# Side-chain swaps in a minibinder against CpaE

The target was the pilus assembly protein CpaE from Actinomycetes, possibly a single domain of it: MIDMSLALALREAGLQWEPEAGDRFTVTAPEMAGDIFHLADMVIEARRLETGTIFAFNGTTEWALDSVDQDKTVWLPGESHLRVALGPAFRALERGDEGFVVTIDHPAGEHTFADEDVENAYGNALLAVLTGGSPTG

The starting binder was a 90-residue helical design: GIPDILKSFSEEERDLIKYFMMKKMQENPEIAEIMKKYSENPELRKIFEDLLSALKKVFENVSDPEKKKKLLEKLFDIFIKELKEFDKKQ

Predicted starting complex, target first:
Amino acid sequence: MIDMSLALALREAGLQWEPEAGDRFTVTAPEMAGDIFHLADMVIEARRLETGTIFAFNGTTEWALDSVDQDKTVWLPGESHLRVALGPAFRALERGDEGFVVTIDHPAGEHTFADEDVENAYGNALLAVLTGGSPTG
Amino acid sequence: GIPDILKSFSEEERDLIKYFMMKKMQENPEIAEIMKKYSENPELRKIFEDLLSALKKVFENVSDPEKKKKLLEKLFDIFIKELKEFDKKQ
């Protein structure tokens, strides 16, 4: 699973999240460290309102503690989401004996990002794209 | 009622209550249906009000996140158990 610090950095770098069933997320409260939430059809469900998206988890609004605003959560993107977000910059994924290497295409040459967790390798590659901005930089 | 008692918490405190509730409902999927089924029942409402009162004392007396986490876990586990026991009696 992607490291929370890397997921936060991707959010701050402008990674957009369109919530769907099966997506994972967390929150930044220290009391919730290590807690992972899953969007699903039965318990935690995304509802799109005119005022924004909420994650509803209570069967009734009468309790006034029935949802969390999406903007108070941190998306934990998966491998496929990160690869789609890299888009044309993605060049290769290679598996070695002790980890994964993601290669992105860059005008100054290939850039590689290695991690034992494939989602971290992709995430670091995506962060480099988002914070580097221009291919010429 | 419950909305009024919630006003006595800060926004951060209400958010934390929501996060723990979300966690416990994810761990106990049947609770959402219990709360929906008995949403207007005074006994269920009192169980929830008792949880909120206990949470208020924790927030007033505990600032350390690790200690707060442990106490909140215990309080929410009691709340979940009480909801399940209430449902069994119906």

The site combined hydrophobic strand residues of the target, including Phe25, Phe37, Ile44 and Val68, with loops bearing Met32, Phe57, Trp63 and Leu65. Charged target residues such as Glu31, Asp35, Glu62 and Lys72 were also within reach. Binder helix 2 lay across this surface, helices 1, 3 and 4 met target Trp63, and helix 5 reached target Glu31.

All structures and changes in binding described here were computed, and none was measured. Each mutant was compared with the parent sequence, the best design up to that point. Residues belong to the binder unless marked as the target's.

## p.Arg14Tyr + p.Lys68Arg

These swaps were predicted to make little difference to binding. Arg14, on helix 2, had only grazed target Leu65, whereas tyrosine packed against it and hydrogen-bonded to the backbone of target Ala64. On helix 5, Arg68 preserved the lysine's positive charge and its salt bridge to target Glu31. The added contacts brought no evident benefit, and the parent sequence stayed.

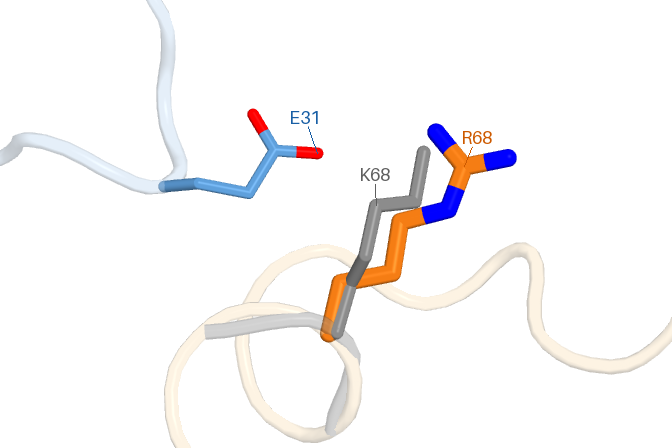
Close-up of p.Lys68Arg beside target Glu31, with the old side chain gray, the new one orange and target residues blue. Throughout, dashed lines are the polar contacts of just the one model drawn; the discussion ignores those that don't recur across predictions.

## p.Asp15Asn + p.Arg45Lys

Binding-wise, this mutant was predicted to be severely impaired. Asp15, on helix 2, had formed a salt bridge with target Lys72. The neutral asparagine met target Glu31 and Met32 instead, and the bridge from Glu11 to target Lys72 disappeared too. Position 45, on helix 4, gave up only a faint touch on target Trp63. Losing the charge pairing was the likelier cause, though neither swap was tested alone.

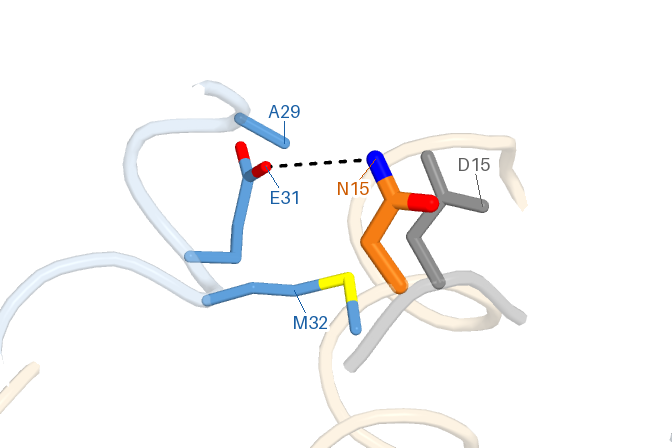
Close-up of p.Asp15Asn with target Ala29, Glu31 and Met32, the old binder laid onto the new pose.

## p.Met22Ser + p.Lys68Tyr

This mutant was expected to bind the target far worse. Met22 had reached from helix 2 into a hydrophobic pocket formed by target Phe25, Phe37, Ile44, Phe57 and Val68. Serine is too short and polar to fill such a space, and tyrosine at 68 could not keep the salt bridge to target Glu31. The mutant could not be placed reliably on the target, so an emptied pocket was only an inferred cause.

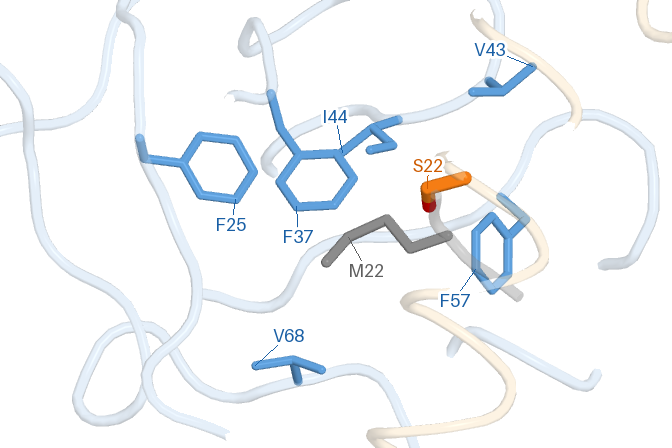
Close-up of p.Met22Ser with target Phe25, Phe37, Ile44, Phe57 and Val68.

## p.Ile2Ala + p.Leu6Met

When these helix 1 swaps were modeled, the complex was essentially unaffected. Ile2 had rested on target Trp63, which alanine hardly reached. Met6 kept the leucine's contact with target Leu65 but not with target Ala64. This edge of the interface seemed to tolerate lighter packing. The parent sequence was retained.

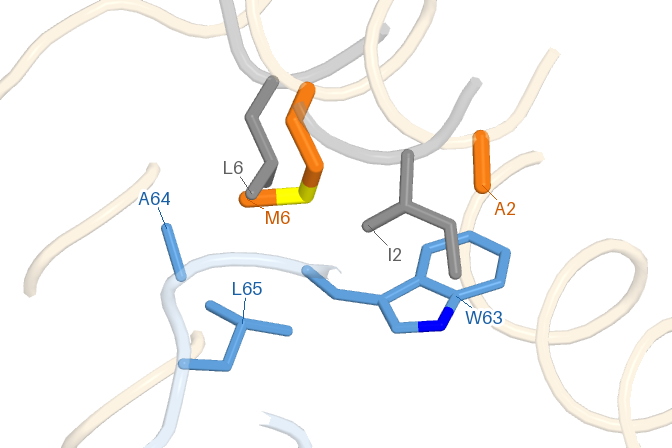
Close-up of p.Ile2Ala and p.Leu6Met with target Trp63, Ala64 and Leu65.

## p.Lys18Ile + p.Lys23Asp

The predicted affinity of this mutant came out far behind that of the parent sequence. Both swaps lay on helix 2. Lys23 had stretched along target Met32 and Phe37 to pair with target Asp35; aspartate lost that packing and set one negative charge beside another. Ile18 packed against target Phe57 and Leu65, but lacked the lysine's hydrogen bond to the backbone of target Ser67. Met22 also lost part of its pocket. Repulsion plausibly contributed, though its share was not isolated.

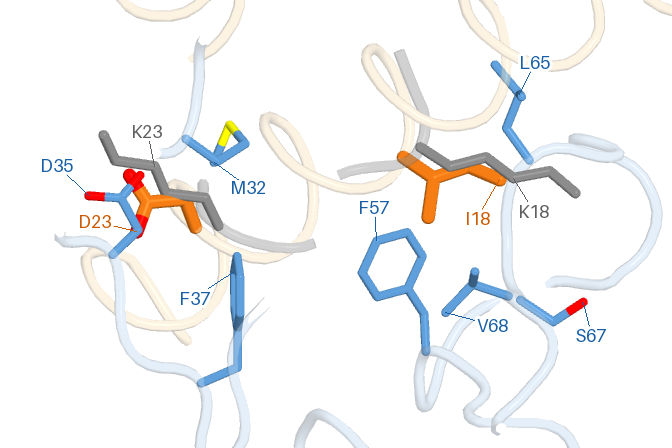
Close-up of p.Lys18Ile and p.Lys23Asp with target Met32, Asp35, Phe37, Phe57, Leu65 and Ser67.

## p.Met35Gly + p.Lys68Asp

For this mutant the prediction was rough parity in affinity, and the parent sequence stood. Glycine removed the helix 3 side chain that had lain on target Trp63, while Asp68 replaced a salt bridge with a like charge near target Glu31. Both looked costly, so these contacts apparently mattered little. That tolerance at 68 also pointed to Ser22 as the main problem in the earlier p.Met22Ser + p.Lys68Tyr mutant.

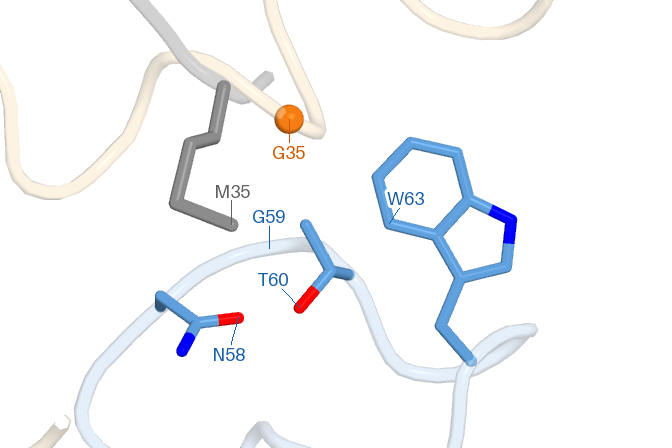
Close-up of p.Met35Gly with target Asn58, Gly59, Thr60 and Trp63.

## p.Lys18Tyr + p.Leu44Thr

These swaps were computed to impair binding. Tyr18 packed against target Leu65 and Asp66 without the backbone hydrogen bond to target Ser67, and nearby Ile17 and Lys23 lost some packing. On helix 4, Thr44 still touched target Trp63, though with less hydrophobic surface to offer than leucine. The hydrogen bond had also vanished in the preceding mutant without evident cost, so its loss was a weak explanation.

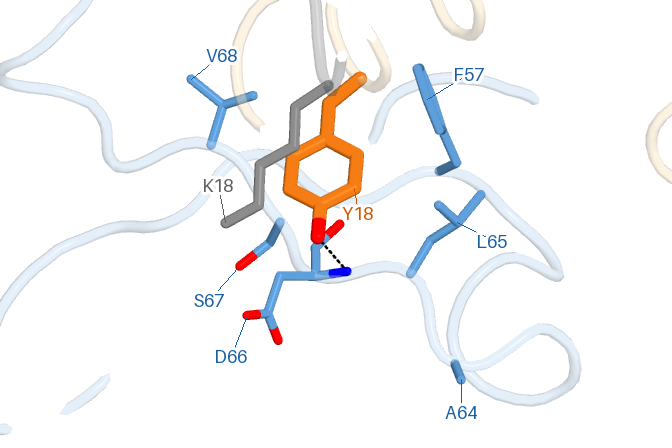
Close-up of p.Lys18Tyr with target Phe57, Leu65, Asp66 and Ser67.

## p.Tyr19Phe + p.Phe48Met

In predicted binding, this mutant was improved, and it became the parent sequence. Phe19, on helix 2, met the same target residues as the tyrosine: Val27, Ala29, Met32 and Val68. Met48, on helix 4, likewise kept the contacts with target Trp63 and Leu65. Gln26 gained packing on target Val43, while Lys18 lost its backbone hydrogen bond. Removing a hydroxyl from a nonpolar patch may have helped, as may methionine's flexibility, but the credit could not be divided.

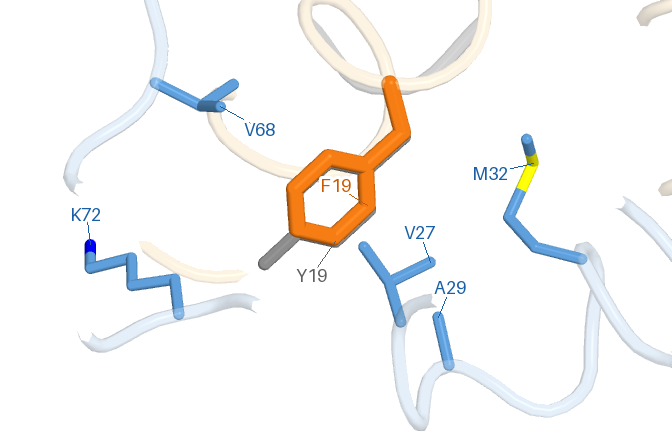
Close-up of p.Tyr19Phe with target Val27, Ala29, Met32 and Val68.

## p.Phe19Ile + p.Gln26Asp

This mutant was predicted to bind the target much worse. Isoleucine remained hydrophobic but no longer reached target Ala29. Gln26, further along helix 2, had hydrogen-bonded to the backbone of target Ile36 and His38 while packing on target Phe37, Val43 and Ile44. Aspartate, shorter and unable to donate a hydrogen bond from its charged side chain, kept only the target Ile44 contact. Either loss could have mattered.

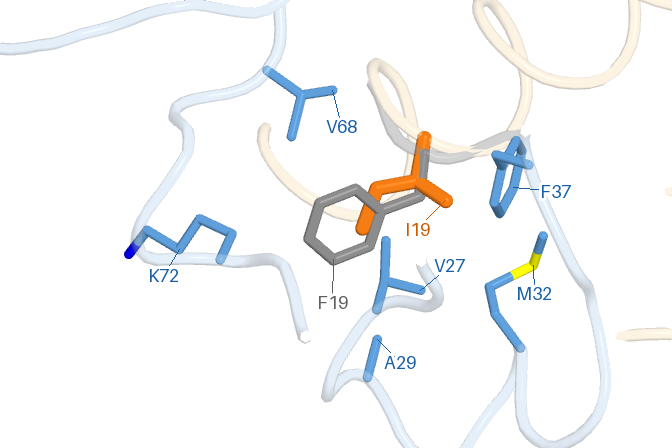
Close-up of p.Phe19Ile with target Val27, Ala29, Met32 and Val68.

## p.Met22Trp + p.Ser39Tyr

When this pair was modeled, the complex was strongly destabilized. Trp22 kept target Phe37, Phe57 and Val68 and added target Ser67, but missed target Phe25 and Ile44. Phe19, Met21 and Lys23 also lost packing, suggesting that the rigid ring fitted the pocket poorly and disturbed its neighbors. In the loop after helix 3, Tyr39 traded the serine's hydrogen bond to target Glu62 for packing on target Glu62 and Trp63, and may have shared the blame.

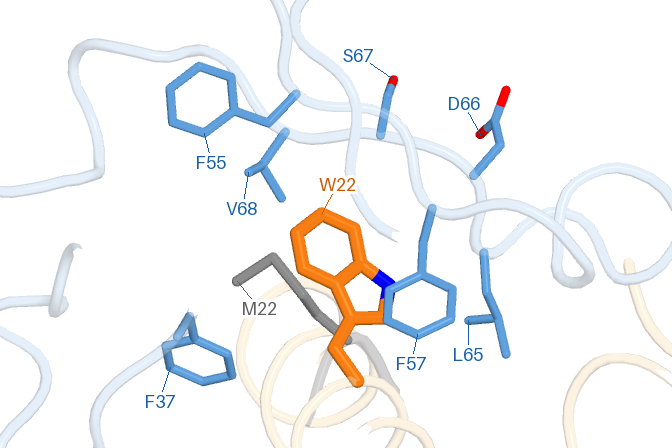
Close-up of p.Met22Trp with target Phe37, Phe57, Ser67 and Val68.

## p.Lys18Phe + p.Phe20Val

Set against the parent sequence, this mutant's computed affinity fell far behind. Lys18 had by now packed only on target Val68, whereas phenylalanine spread over target Ala56, Phe57, Asp66 and Ser67 as well. The smaller Val20 still touched target Met32. However, Met22 lost target Val68, and Gln26 lost its hydrogen bond to target Ile36. The broader contact at 18 may have come at the expense of how helix 2 was seated.

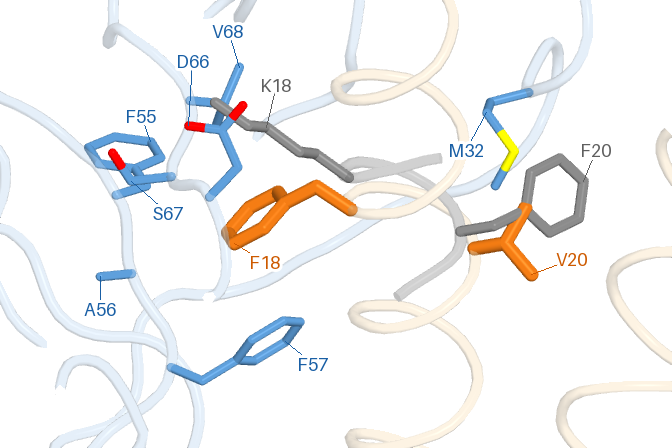
Close-up of p.Lys18Phe and p.Phe20Val with target Met32, Ala56, Phe57, Asp66, Ser67 and Val68.

## p.Phe19Tyr + p.Ser39Ala

These swaps led to a predicted loss of affinity. Restoring the hydroxyl at 19 left the ring's partners unchanged, although Gln26 slipped off target Val43. Ala39 gave up the serine's packing on target Thr60 and its hydrogen bond to target Glu62. The result fitted a preference for phenylalanine in the nonpolar patch, without isolating it.

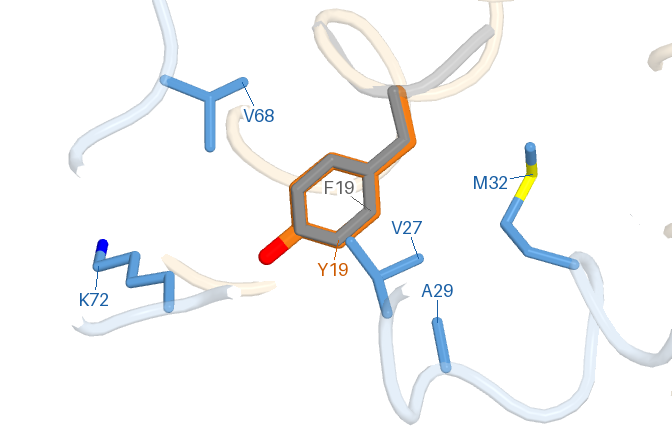
Close-up of p.Phe19Tyr with target Val27, Ala29, Met32 and Val68.

## p.Ser39Pro + p.Glu40Lys

These swaps were predicted to improve binding, and both were carried into the new parent sequence. Pro39 lost the serine's contacts and only brushed target Glu62, as did position 40 before and after, so direct contacts did not explain the gain. Proline may have stiffened the loop, and lysine may have suited the nearby negative charge better than glutamate. The serine's hydrogen bond appeared dispensable, which made Tyr19 the likelier liability in the preceding mutant.

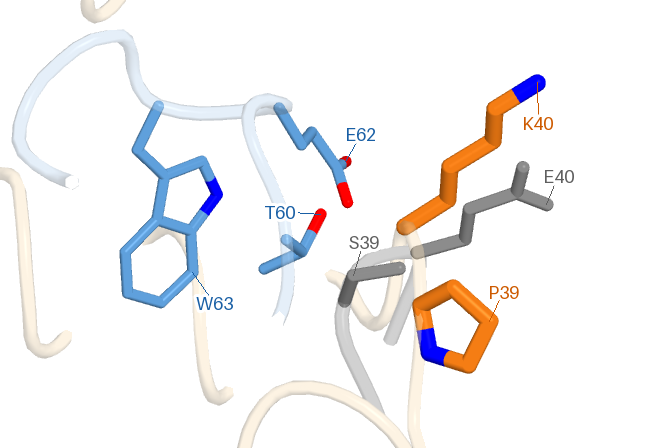
Close-up of p.Ser39Pro and p.Glu40Lys with target Thr60, Glu62 and Trp63.

## p.Pro3Glu + p.Phe19Leu

As for binding, this mutant was computed to be badly impaired. Position 3, on helix 1, made no lasting target contact with either side chain. Leu19 kept target Val27, Met32 and Val68 but lost the ring's reach to target Ala29 and Lys72, and the Glu11 salt bridge to that lysine broke. Together with the isoleucine mutant, this suggested that the patch needed an aromatic ring's breadth as well as hydrophobicity.

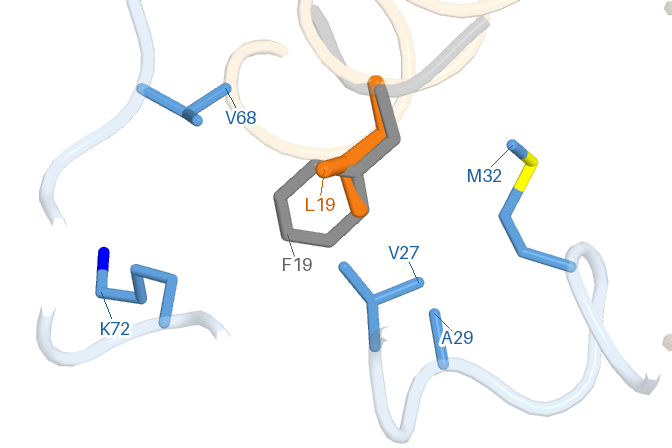
Close-up of p.Phe19Leu with target Val27, Ala29, Met32, Val68 and Lys72.

## p.Met22Gly + p.Gln26Arg

This mutant was expected to bind the target far more weakly. No dependable arrangement of the complex emerged, so the new contacts were unknown. Glycine left nothing to fill the Met22 pocket and tends to destabilize helices. Arginine put a long, charged side chain where glutamine's amide had matched the backbone of target Ile36 and His38. Either swap might have been enough.

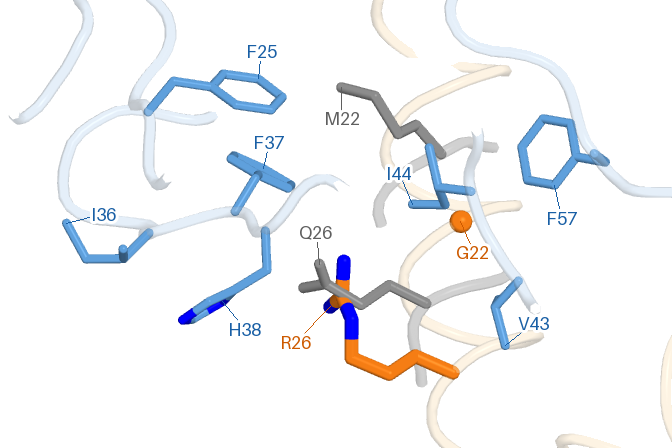
Close-up of p.Met22Gly and p.Gln26Arg with target Phe25, Ile36, Phe37, His38, Ile44 and Phe57.

## p.Ala32Gly + p.Met35Phe

With these helix 3 swaps modeled, the complex was about as stable as before, and the parent sequence was kept. Position 32 only skimmed the target either way. Phe35 stayed on target Trp63 and exchanged target Asn58 for target Thr60. Since mutants with glycine and phenylalanine at 35 both held level, that position appeared permissive.

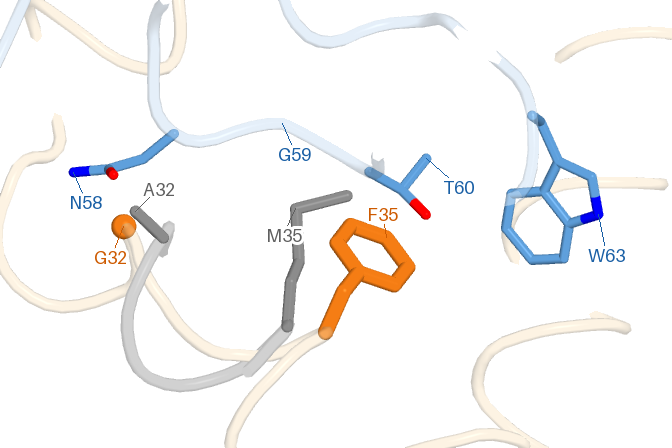
Close-up of p.Ala32Gly and p.Met35Phe with target Asn58, Gly59, Thr60 and Trp63.

## p.Gln26Asn + p.Ala32Trp

This mutant's predicted affinity trailed the parent sequence by a wide margin. Asparagine retained the amide but, one methylene shorter, lost the hydrogen bonds to target Ile36 and His38 and packed only on target Val43. Trp32 reached target Asn58, where alanine had just grazed target Gly59, and Lys69 lost its salt bridge to target Asp35. As with aspartate, insufficient reach at 26 was a plausible cause, though the bulky tryptophan could have contributed.

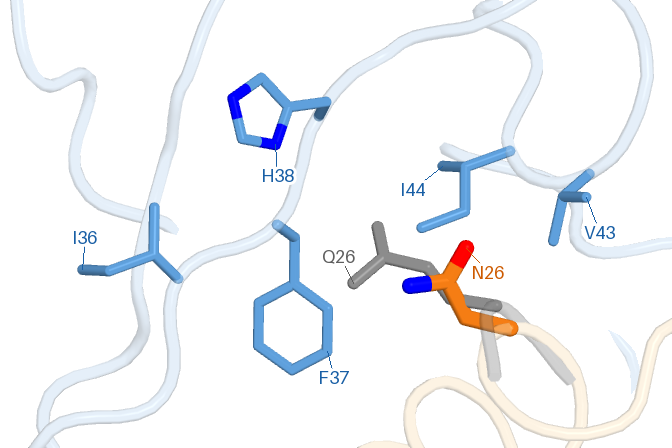
Close-up of p.Gln26Asn with target Ile36, Phe37, His38, Val43 and Ile44.

## p.Lys23Ala + p.Leu44Ile

The prediction for this mutant was an affinity loss. Ala23 still touched target Phe37 but lost target Met32 and the salt bridge to target Asp35, while Gln26 lost some contact with target His38 and Val43. Ile44 packed on target Trp63 as leucine had. The loss was milder than in the Asp23 mutant, consistent with a missing attraction costing less than repulsion, although the parent sequences and accompanying swaps differed.

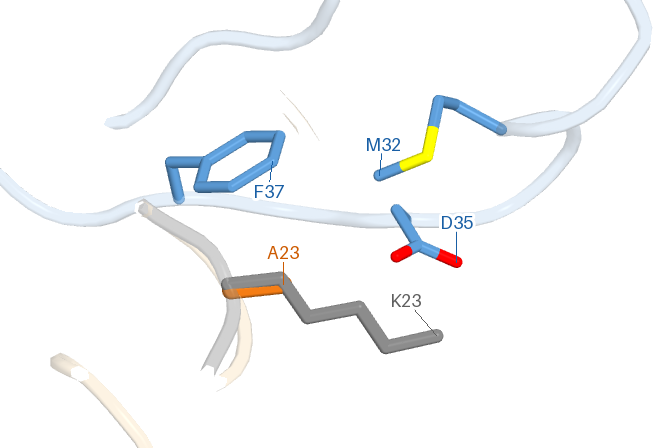
Close-up of p.Lys23Ala with target Met32, Asp35 and Phe37.

## The final design and what the target wanted

The best design carried p.Tyr19Phe + p.Ser39Pro + p.Glu40Lys + p.Phe48Met. It was predicted to bind far better than the starting binder, with a confidently modeled interface.

Its sequence was: GIPDILKSFSEEERDLIKFFMMKKMQENPEIAEIMKKYPKNPELRKIMEDLLSALKKVFENVSDPEKKKKLLEKLFDIFIKELKEFDKKQ

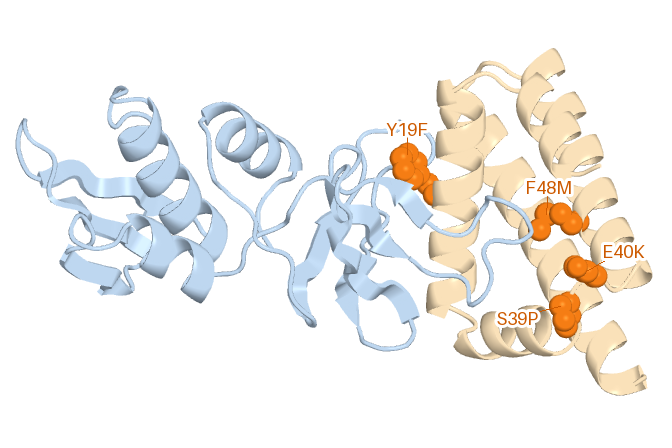
The whole final complex, with the target pale blue, the binder pale orange and side chains that differ from the start as orange spheres.

Because swaps came in pairs, preferences at single positions remained inferences. The predictions favored an interface carried by helix 2: a flexible, hydrophobic Met22 in the pocket between target Phe37 and Phe57, an aromatic Phe19 without a hydroxyl over target Val27 and Met32, and a Gln26 long enough to hydrogen-bond to the backbone of target Ile36 and His38. Around these, they favored Lys23 opposite target Asp35 and an acidic Asp15 opposite target Lys72.

Further out, they favored Met48 against target Trp63 and Leu65, introduced with Phe19, and the Pro39 and Lys40 pair near target Glu62. Positions 2, 6, 14, 35 and 68 tolerated change.

They disfavored mutants with tiny or bulky residues at 22, aliphatic residues at 19, shortened or charged side chains at 26, a lost or reversed charge at 15 or 23, or hydrophobic replacements for Lys18. Added contacts were no reliable sign of better predicted binding, especially when helix 2 lost its own.